# Mutants of a minibinder against the LeuA allosteric domain

The target is a Mycobacteriaceae protein containing the allosteric (dimerisation) domain of 2-isopropylmalate synthase, LeuA.

Target sequence: MSIHTLSFTANTLTPLPRGLREQAREMSWDDFLAAYGHTAGPLELIGWECTDTSRRFGPQVRSFAATVRHADGLAVWSATATGSIAALTDMLYQRGFGLEMLNFHQLQMGRDIVTFIRGTDGTRDEWAMAWAEDGTQSALRAVIACANRLAR

Starting binder sequence: PRMGMFTALIDLVDGLSPFVEAGDIDGIRRYIEENYGETPSDALVEALFEYVANHDTSEEVALRLMHDEEGDDEELVAIGEEAIRIVDAYLRR

Structure prediction before any mutation:
């Protein structure tokens, strides 16, 4: 079953985060995907790389690079962190799209891994949703979608 | 406004690595008491030992602790809520 064919009935809504179940109950699945899925905005994640060239240097800290479409141009952002989500949030913070993740929810729907996050910029909270066949990509896309929703 | 919960959870989990590597479960309890001023439940201490031992990064453990409150995973939810309460109390001091 793909994410596009999921029907949300009372029992189907159980996989959704509790913070979104009430709202999802009030909408068609198509409307829900349009409202939350891969929300477009000032940011688009084009590429993601772990650029650490040595597995022998110290603990779990690694280097990451993101290729991001911002406005009408491409930029490469970099950060060091213990993981991809921490790295991307640091990159966003440095670029004025700061957010802090409050909730994380990930589930499998067919070949897709679907990620929901709730994030805040200190004044507003937003839920966001994205998916990919890879869990890391799914999570990174959800973070970008959240930053886009906070920027509205 | 909420600030720094995800980062603070990562910091807590980072501090556990020496105790998990040594197999020192009581060390986890002492670390949390000494650095966060709270006495963790046995369930949280045991879960943290298991999570740190079975995941590659502190980020992965913090994400597991922050997993949305879903009824199917009541033990994870309770453990995560306790961890969040400890860190939240620390951040407000």
């Amino acid at each position: 079953m793909s994410i596009h064919t999921l029907s949300f009935t009372a029992n189907t809504l159980t996989p959704l985060p509790r913070g979104l179940r009430e709202q999802a109950r009030e909408m068609s699945w198509d409307d829900f995907l349009a409202a939350y899925g891969h929300t477009a905005g000032p940011l688009e994640l084009i590429g993601w790389e772990c650029t650490d060239t040595s597995r022998r240097f110290g603990p779990q800290v690694r280097s990451f690079a993101a290729t991001v479409r911002h406005a009408d141009g491409l930029a490469v952002w970099s950060a060091t962190a213990t993981g991809s989500i921490a790295a991307l949030t640091d990159m966003l913070y440095q670029r004025g799209f700061g957010l802090e993740m409050l909730n994380f929810h990930q589930l499998q729907m067919g070949r897709d891994i679907v990620t929901f996050i709730r994030g805040t910029d200190g004044t507003r909270d937003e839920w966001a949703m994205a998916w990919a066949e890879d869990g890391t990509q799914s999570a990174l896309r959800a973070v970008i979608a959240c930053a886009n929703r906070l920027a509205r | 406004p909420r600030m720094g919960m995800f980062t603070a959870l990562i910091d807590l989990v980072d501090g556990l690595s020496p105790f998990v590597e040594a197999g020192d479960i009581d060390g986890i309890r002492r670390y949390i008491e000494e650095n966060y001023g709270e006495t963790p439940s046995d369930a949280l201490v045991e879960a943290l030992f298991e999570y740190v031992a079975n995941h590659d990064t502190s980020e992965e453990v913090a994400l597991r602790l922050m997993h949305d409150e879903e009824g199917d995973d009541e033990e994870l939810v309770a453990i995560g809520e306790e961890a969040i309460r400890i860190v939240d109390a620390y951040l407000r001091r």

Every structure and outcome below is a computed view of the interface, and none comes from a laboratory measurement.

## 1. H55A

The binder's His55 lies in a loop and has no consistent contact with the target. What is the effect of H55A on binding?

Prediction: Positive. Ala55 makes no lasting contact either, so the contacts do not explain the gain over the starting design. This mutant becomes the running best.

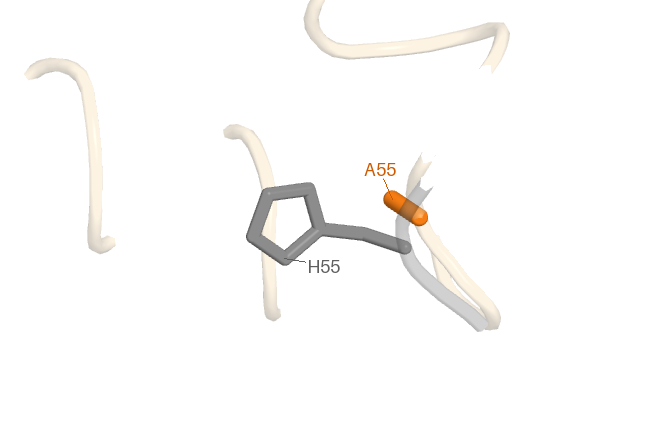
H55A, with the old side chain in gray and the new one in orange; target residues, blue in the close-ups, are too distant to appear here. Dashes in these pictures mark polar contacts in a single prediction; the discussion ignores those that don't recur across predictions.

## 2. L63M

Leu63, in the binder's fourth helix, rests against the target's Ile85, Met101 and Phe104. Does the L63M mutant gain or lose affinity?

Prediction: It loses a great deal of affinity, and the binder can no longer be placed confidently on the target. Methionine is also hydrophobic, but this patch may need the compact, branched shape of leucine. Leu63 stays.

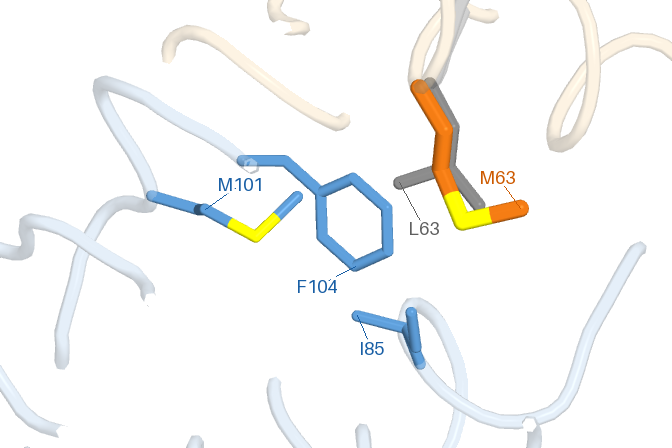
L63M beside the target's Ile85, Met101 and Phe104.

## 3. F6W and E59K

Phe6, in the binder's first helix, touches the target's Ile85, Ala86 and Met101. Glu59, in its fourth helix, lies against the target's Gly83 and Ile85 and hydrogen-bonds to the backbone of Ser84, Ile85 and Ala86. What happens to binding when F6W and E59K are combined?

Prediction: It likely falls sharply, with no reliable bound arrangement. Tryptophan may be too bulky, and lysine cannot accept hydrogen bonds as glutamate does, but either mutation or both could be responsible. Neither is kept.

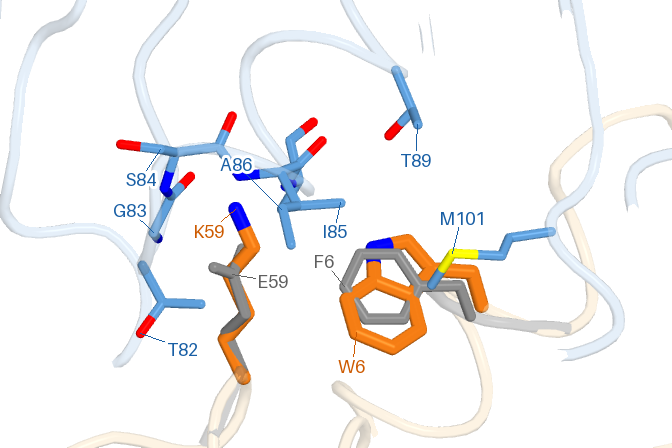
F6W and E59K laid onto the earlier design's pose, near target residues including Ser84, Ile85, Ala86 and Met101.

## 4. F6M

The ring of the binder's Phe6 spans Ile85 and Ala86 on a target helix and Met101 on a target strand. Will F6M let the binder engage the target more strongly?

Prediction: No, less strongly. Met6 reaches Met101 but loses both helix contacts. A slender, flexible side chain probably covers this hydrophobic surface less fully than a broad ring. The running best keeps Phe6.

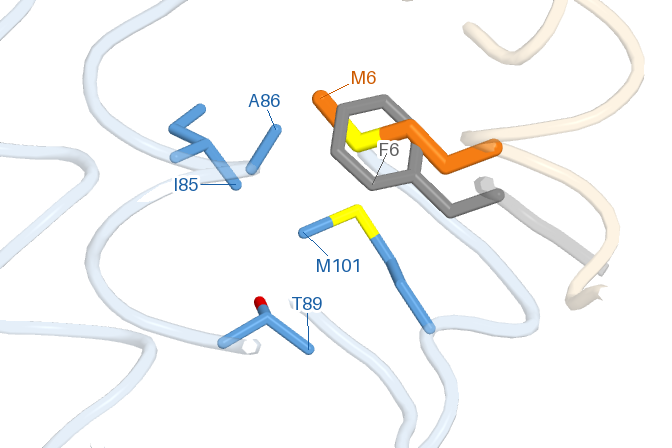
F6M with the target's Ile85, Ala86, Thr89 and Met101.

## 5. E59Q

The binder's Glu59 hydrogen-bonds to the backbone of Ser84, Ile85 and Ala86, where a target helix begins. How does E59Q affect binding?

Prediction: Negatively. Gln59 makes the same contacts, and the binder's Glu70 even adds one with the target's Pro15. The likely difference is charge: the exposed backbone NH groups at the start of a helix favor a carboxylate over a neutral amide. Glu59 is retained.

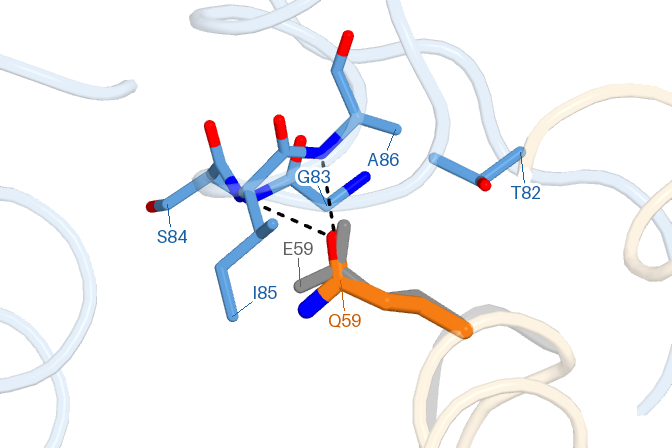
E59Q next to the target stretch from Thr82 to Ala86.

## 6. L63F

The binder's Leu63 sits in the hydrophobic patch formed by the target's Ile85, Met101 and Phe104. Is affinity gained or lost with L63F?

Prediction: Much of it is lost, and no convincing docked position emerges. The ring may be too large for the space. Since methionine also fares badly, shape seems to matter here as well as hydrophobicity. The mutation is dropped.

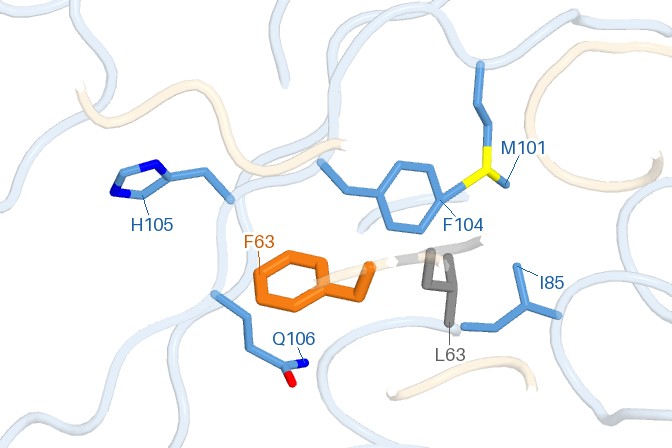
L63F among the target's Ile85, Met101, Phe104, His105 and Gln106.

## 7. E69W

Glu69, in the binder's fourth helix, only grazes the target's Arg18. What happens to binding in the E69W mutant?

Prediction: It likely goes up a great deal. Trp69 hydrogen-bonds to Arg18 through its backbone. The binder's Met5 also gains contact with the target's Leu102, and its Met66 with the target's Asn103 and Phe104.

None of these new contacts involves the indole ring, so the benefit may come from removing glutamate and letting the binder settle closer to the target strand. E69W joins H55A in the running best.

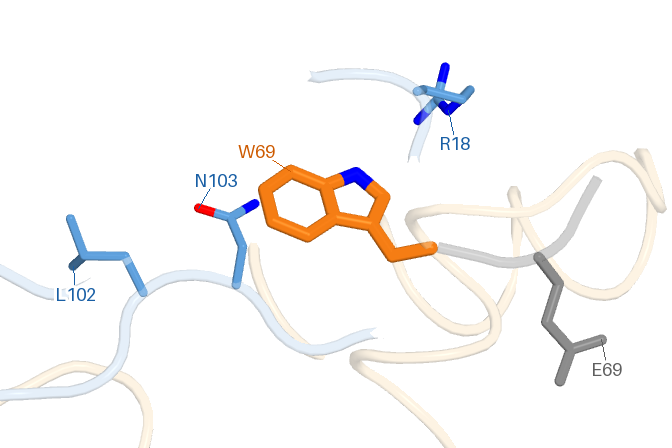
E69W, with the old binder laid onto the new pose, near the target's Arg18, Leu102 and Asn103.

## 8. M66S

Met66, in the binder's fourth helix, now lies along the target strand from Met101 to Phe104. Will M66S give the binder a stronger hold?

Prediction: No, a far weaker one. Ser66 only brushes Leu102 and Asn103, and the binder shifts. Its Leu63 picks up the target's Met101, but its Met5 and Phe6 lose the target's Leu102 and Ile85, respectively, and its His67 loses a backbone hydrogen bond to the target's His105. A small polar residue probably cannot replace a long hydrophobic anchor. Met66 stays.

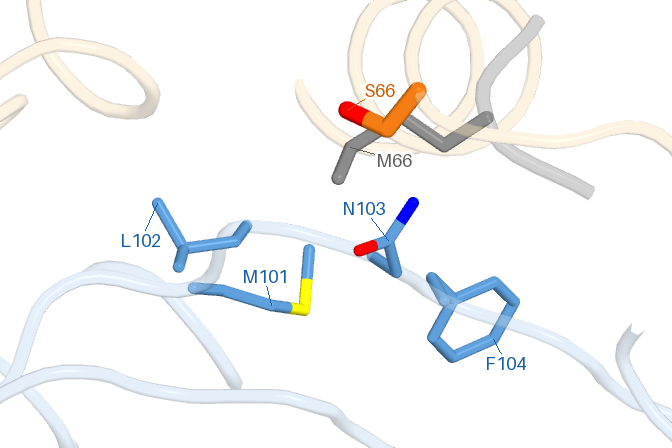
M66S opposite the target's Met101, Leu102, Asn103 and Phe104.

## 9. R2P and W69A

Arg2, in the binder's opening loop, has no stable target contact, while the backbone of its Trp69 hydrogen-bonds to the target's Arg18. What is the joint effect of R2P and W69A on binding?

Prediction: Positive. The binder's Pro1 and Pro2 both settle against the target's Tyr93, and its Ile10 meets the target's Thr82. Ala69 hardly reaches Arg18.

Proline rings often sit well on aromatic faces, which may help here, though the effects of the two mutations cannot be separated. Tryptophan at position 69 appears dispensable in this setting. Both mutations are carried forward.

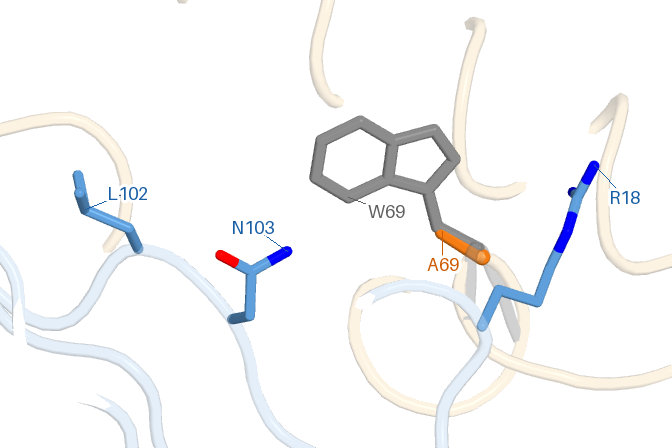
W69A with the target's Arg18, Leu102 and Asn103.

## 10. V77A

Val77, in the binder's fifth helix, leans on the target's Arg18. Does the V77A mutant gain or lose affinity?

Prediction: Neither; affinity is about unchanged. Ala77 keeps only a faint contact with Arg18, while the backbone of the binder's Gly71 gains a hydrogen bond to that arginine. The two changes may offset each other, or the valine contact may contribute little. The running best keeps Val77.

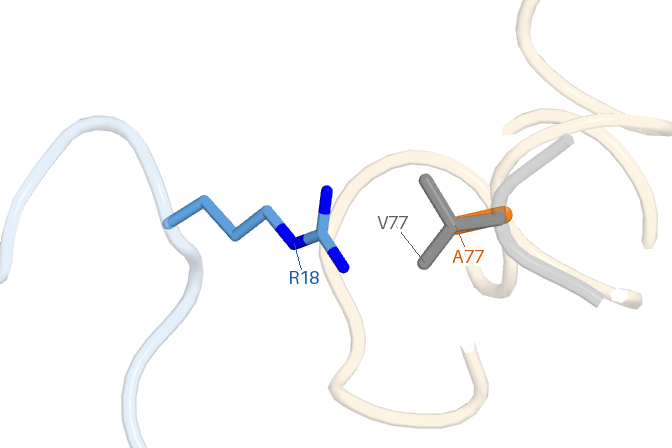
V77A beside the target's Arg18.

## 11. D72M

Asp72, in a binder loop, forms a salt bridge with the target's Arg21. What becomes of binding with D72M?

Prediction: It likely stays put. Met72 lies against Arg21, and the backbone of the binder's Gly71 hydrogen-bonds to the same residue. These contacts may make up for the salt bridge, a type of interaction that is often worth little when exposed to water. The mutation is not adopted.

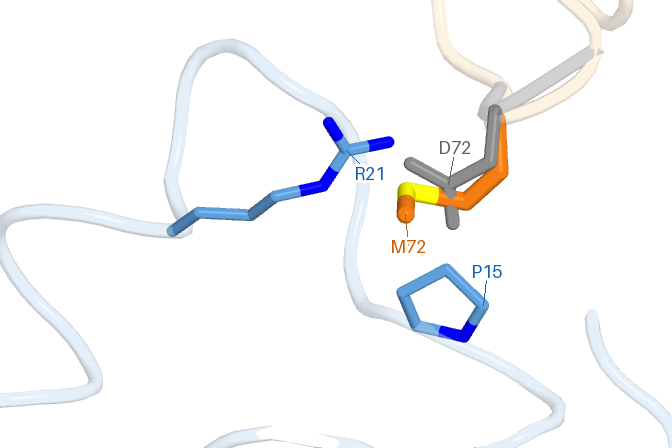
D72M near the target's Pro15 and Arg21.

## 12. F6L

In the running best, the binder's Phe6 still covers the target's Ile85, Ala86 and Met101. Will F6L let the binder engage more strongly?

Prediction: No, less strongly. Leu6 keeps Ile85 and Met101 but misses Ala86. The binder's Met5 and Leu6 form backbone hydrogen bonds with Met101, and its Thr7 bonds to the target's Glu100. However, Met5 loses its own bond to Glu100, and the binder's Pro2 and Ile10 leave the target's Tyr93 and Thr82.

Leucine and methionine both give up Ala86, which suggests that the reach of the phenyl ring matters. Phe6 remains.

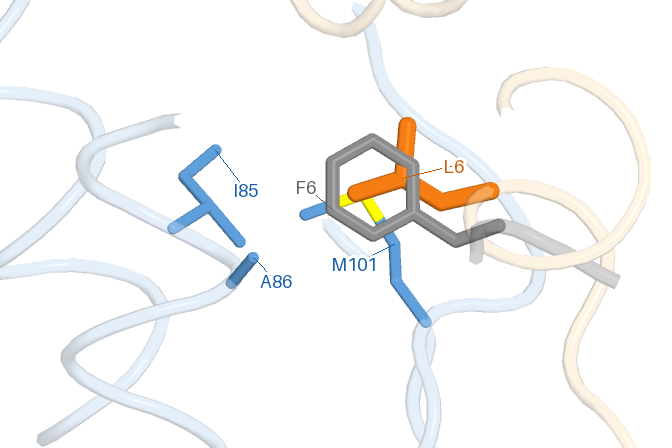
F6L against the target's Ile85, Ala86 and Met101.

## 13. E70Q

Glu70, in the binder's fourth helix, touches the target's Pro17, Asn103 and His105. It also hydrogen-bonds to Asn103 and to the target backbone at Arg18 and Gly19. What is the effect of E70Q on binding?

Prediction: Neutral. Gln70 preserves all of these except the hydrogen bond to Asn103. Size and hydrogen-bonding ability seem to count for more than charge here, in contrast to binder position 59. The running best keeps Glu70.

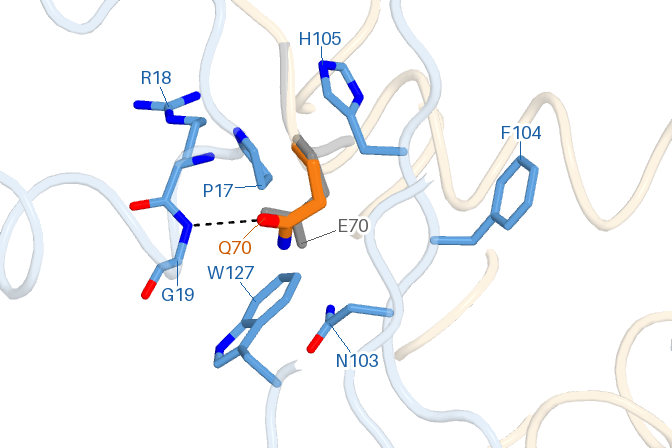
E70Q among target residues including Pro17, Arg18, Gly19, Asn103 and His105.

## 14. H67T

His67, in the binder's fourth helix, lies against the target's Phe104, His105 and Gln106 and hydrogen-bonds with each. Does H67T raise or lower affinity?

Prediction: It lowers affinity. Thr67 retains only the backbone hydrogen bond with Phe104 and the packing against His105, and the binder's Met66 loses the target's Leu102. Threonine is probably too short to reproduce the polar contacts that the imidazole makes along this strand. His67 stays.

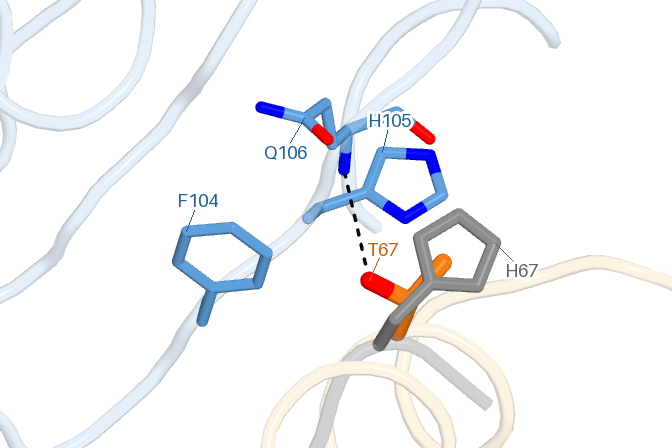
H67T alongside the target's Phe104, His105 and Gln106.

## 15. D72Y

The binder's loop residue Asp72 pairs with the positive charge of the target's Arg21. What happens to binding in the D72Y mutant?

Prediction: It likely stays about the same. Tyr72 only skims the target's Pro15 and Arg21. Elsewhere, the binder's Asp14 meets the target's Gly58, and its Ser17 and Val52 meet the target's Phe57, with no net benefit. With both methionine and tyrosine tolerated, the salt bridge appears optional. The running best is unchanged.

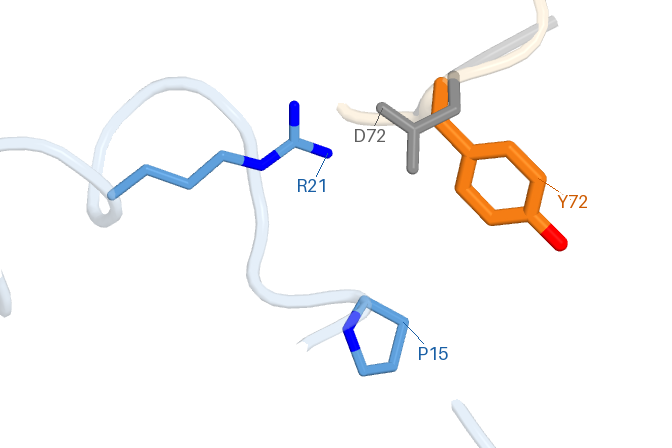
D72Y with the target's Pro15 and Arg21.

## 16. P2Y and M66I

The binder's Pro2 rests on the target's Tyr93, and its Met66 spans the target strand from Met101 to Phe104. Will P2Y and M66I together make the binder engage more strongly?

Prediction: No, far less strongly. Tyr2 keeps Tyr93 and adds packing and a hydrogen bond with the target's Glu100, but Ile66 reaches only Asn103 and Phe104. The binder's Pro1 leaves Tyr93, and its His67 loses a backbone hydrogen bond to the target's His105.

The shorter, branched isoleucine may cover the strand poorly, in keeping with M66S, but P2Y could also contribute. Neither mutation is kept.

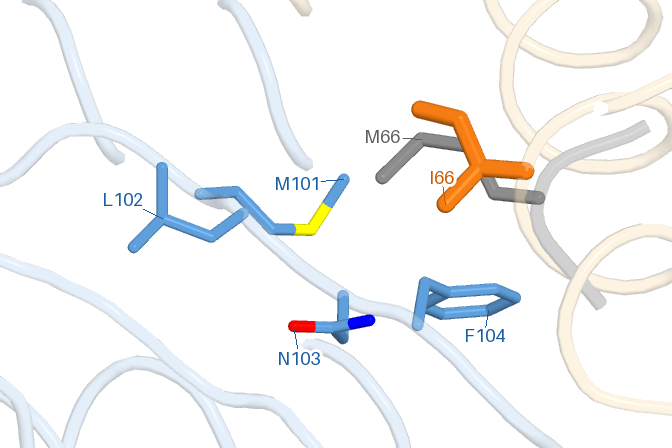
M66I facing the target's Met101, Leu102, Asn103 and Phe104.

## Which design ranks highest?

Mutant 9 is the overall best, with predicted binding far better than that of the starting design. It differs from the start by R2P, H55A and E69A, the last reached by way of tryptophan.

Final binder sequence: PPMGMFTALIDLVDGLSPFVEAGDIDGIRRYIEENYGETPSDALVEALFEYVANADTSEEVALRLMHDAEGDDEELVAIGEEAIRIVDAYLRR

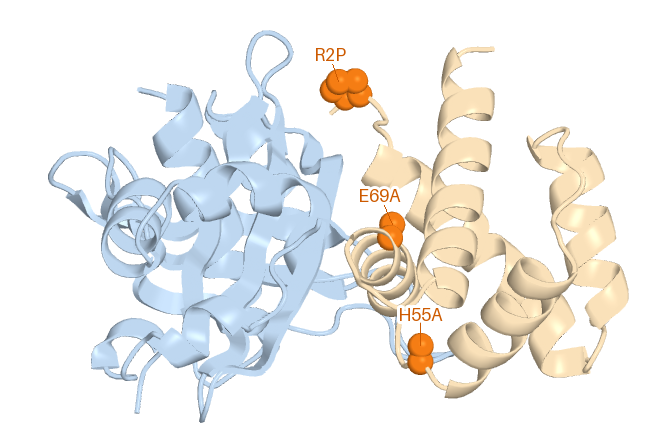
The whole final complex, with the target in pale blue, the binder in pale orange and the side chains that differ from the start as orange spheres.

## What does this target want from a binder?

The predictions favor closely fitted hydrophobic side chains over the target's Ile85, Ala86 and the strand from Met101 to Phe104. On the binder, that means a phenyl ring at position 6, leucine at 63 and a long, unbranched methionine at 66. Polar anchors accompany them: a negatively charged Glu59 at the start of the target helix, and His67 bonding along the target's Phe104 to Gln106.

Around this core, the favored design has Pro2 against the target's Tyr93 and alanines at binder positions 55 and 69, although the separate worth of Pro2 and Ala69 is uncertain. The binder positions facing the target's Pro17 to Arg21 are more forgiving, accepting glutamine at 70, methionine or tyrosine at 72, and alanine at 77.

The predictions argue against removing the charge of the binder's Glu59, shortening its Met66 or His67, or treating hydrophobic residues as interchangeable at positions 6 and 63. They also discourage judging a mutant by its added contacts alone, since new ones elsewhere do not restore predicted affinity when these central positions are disturbed.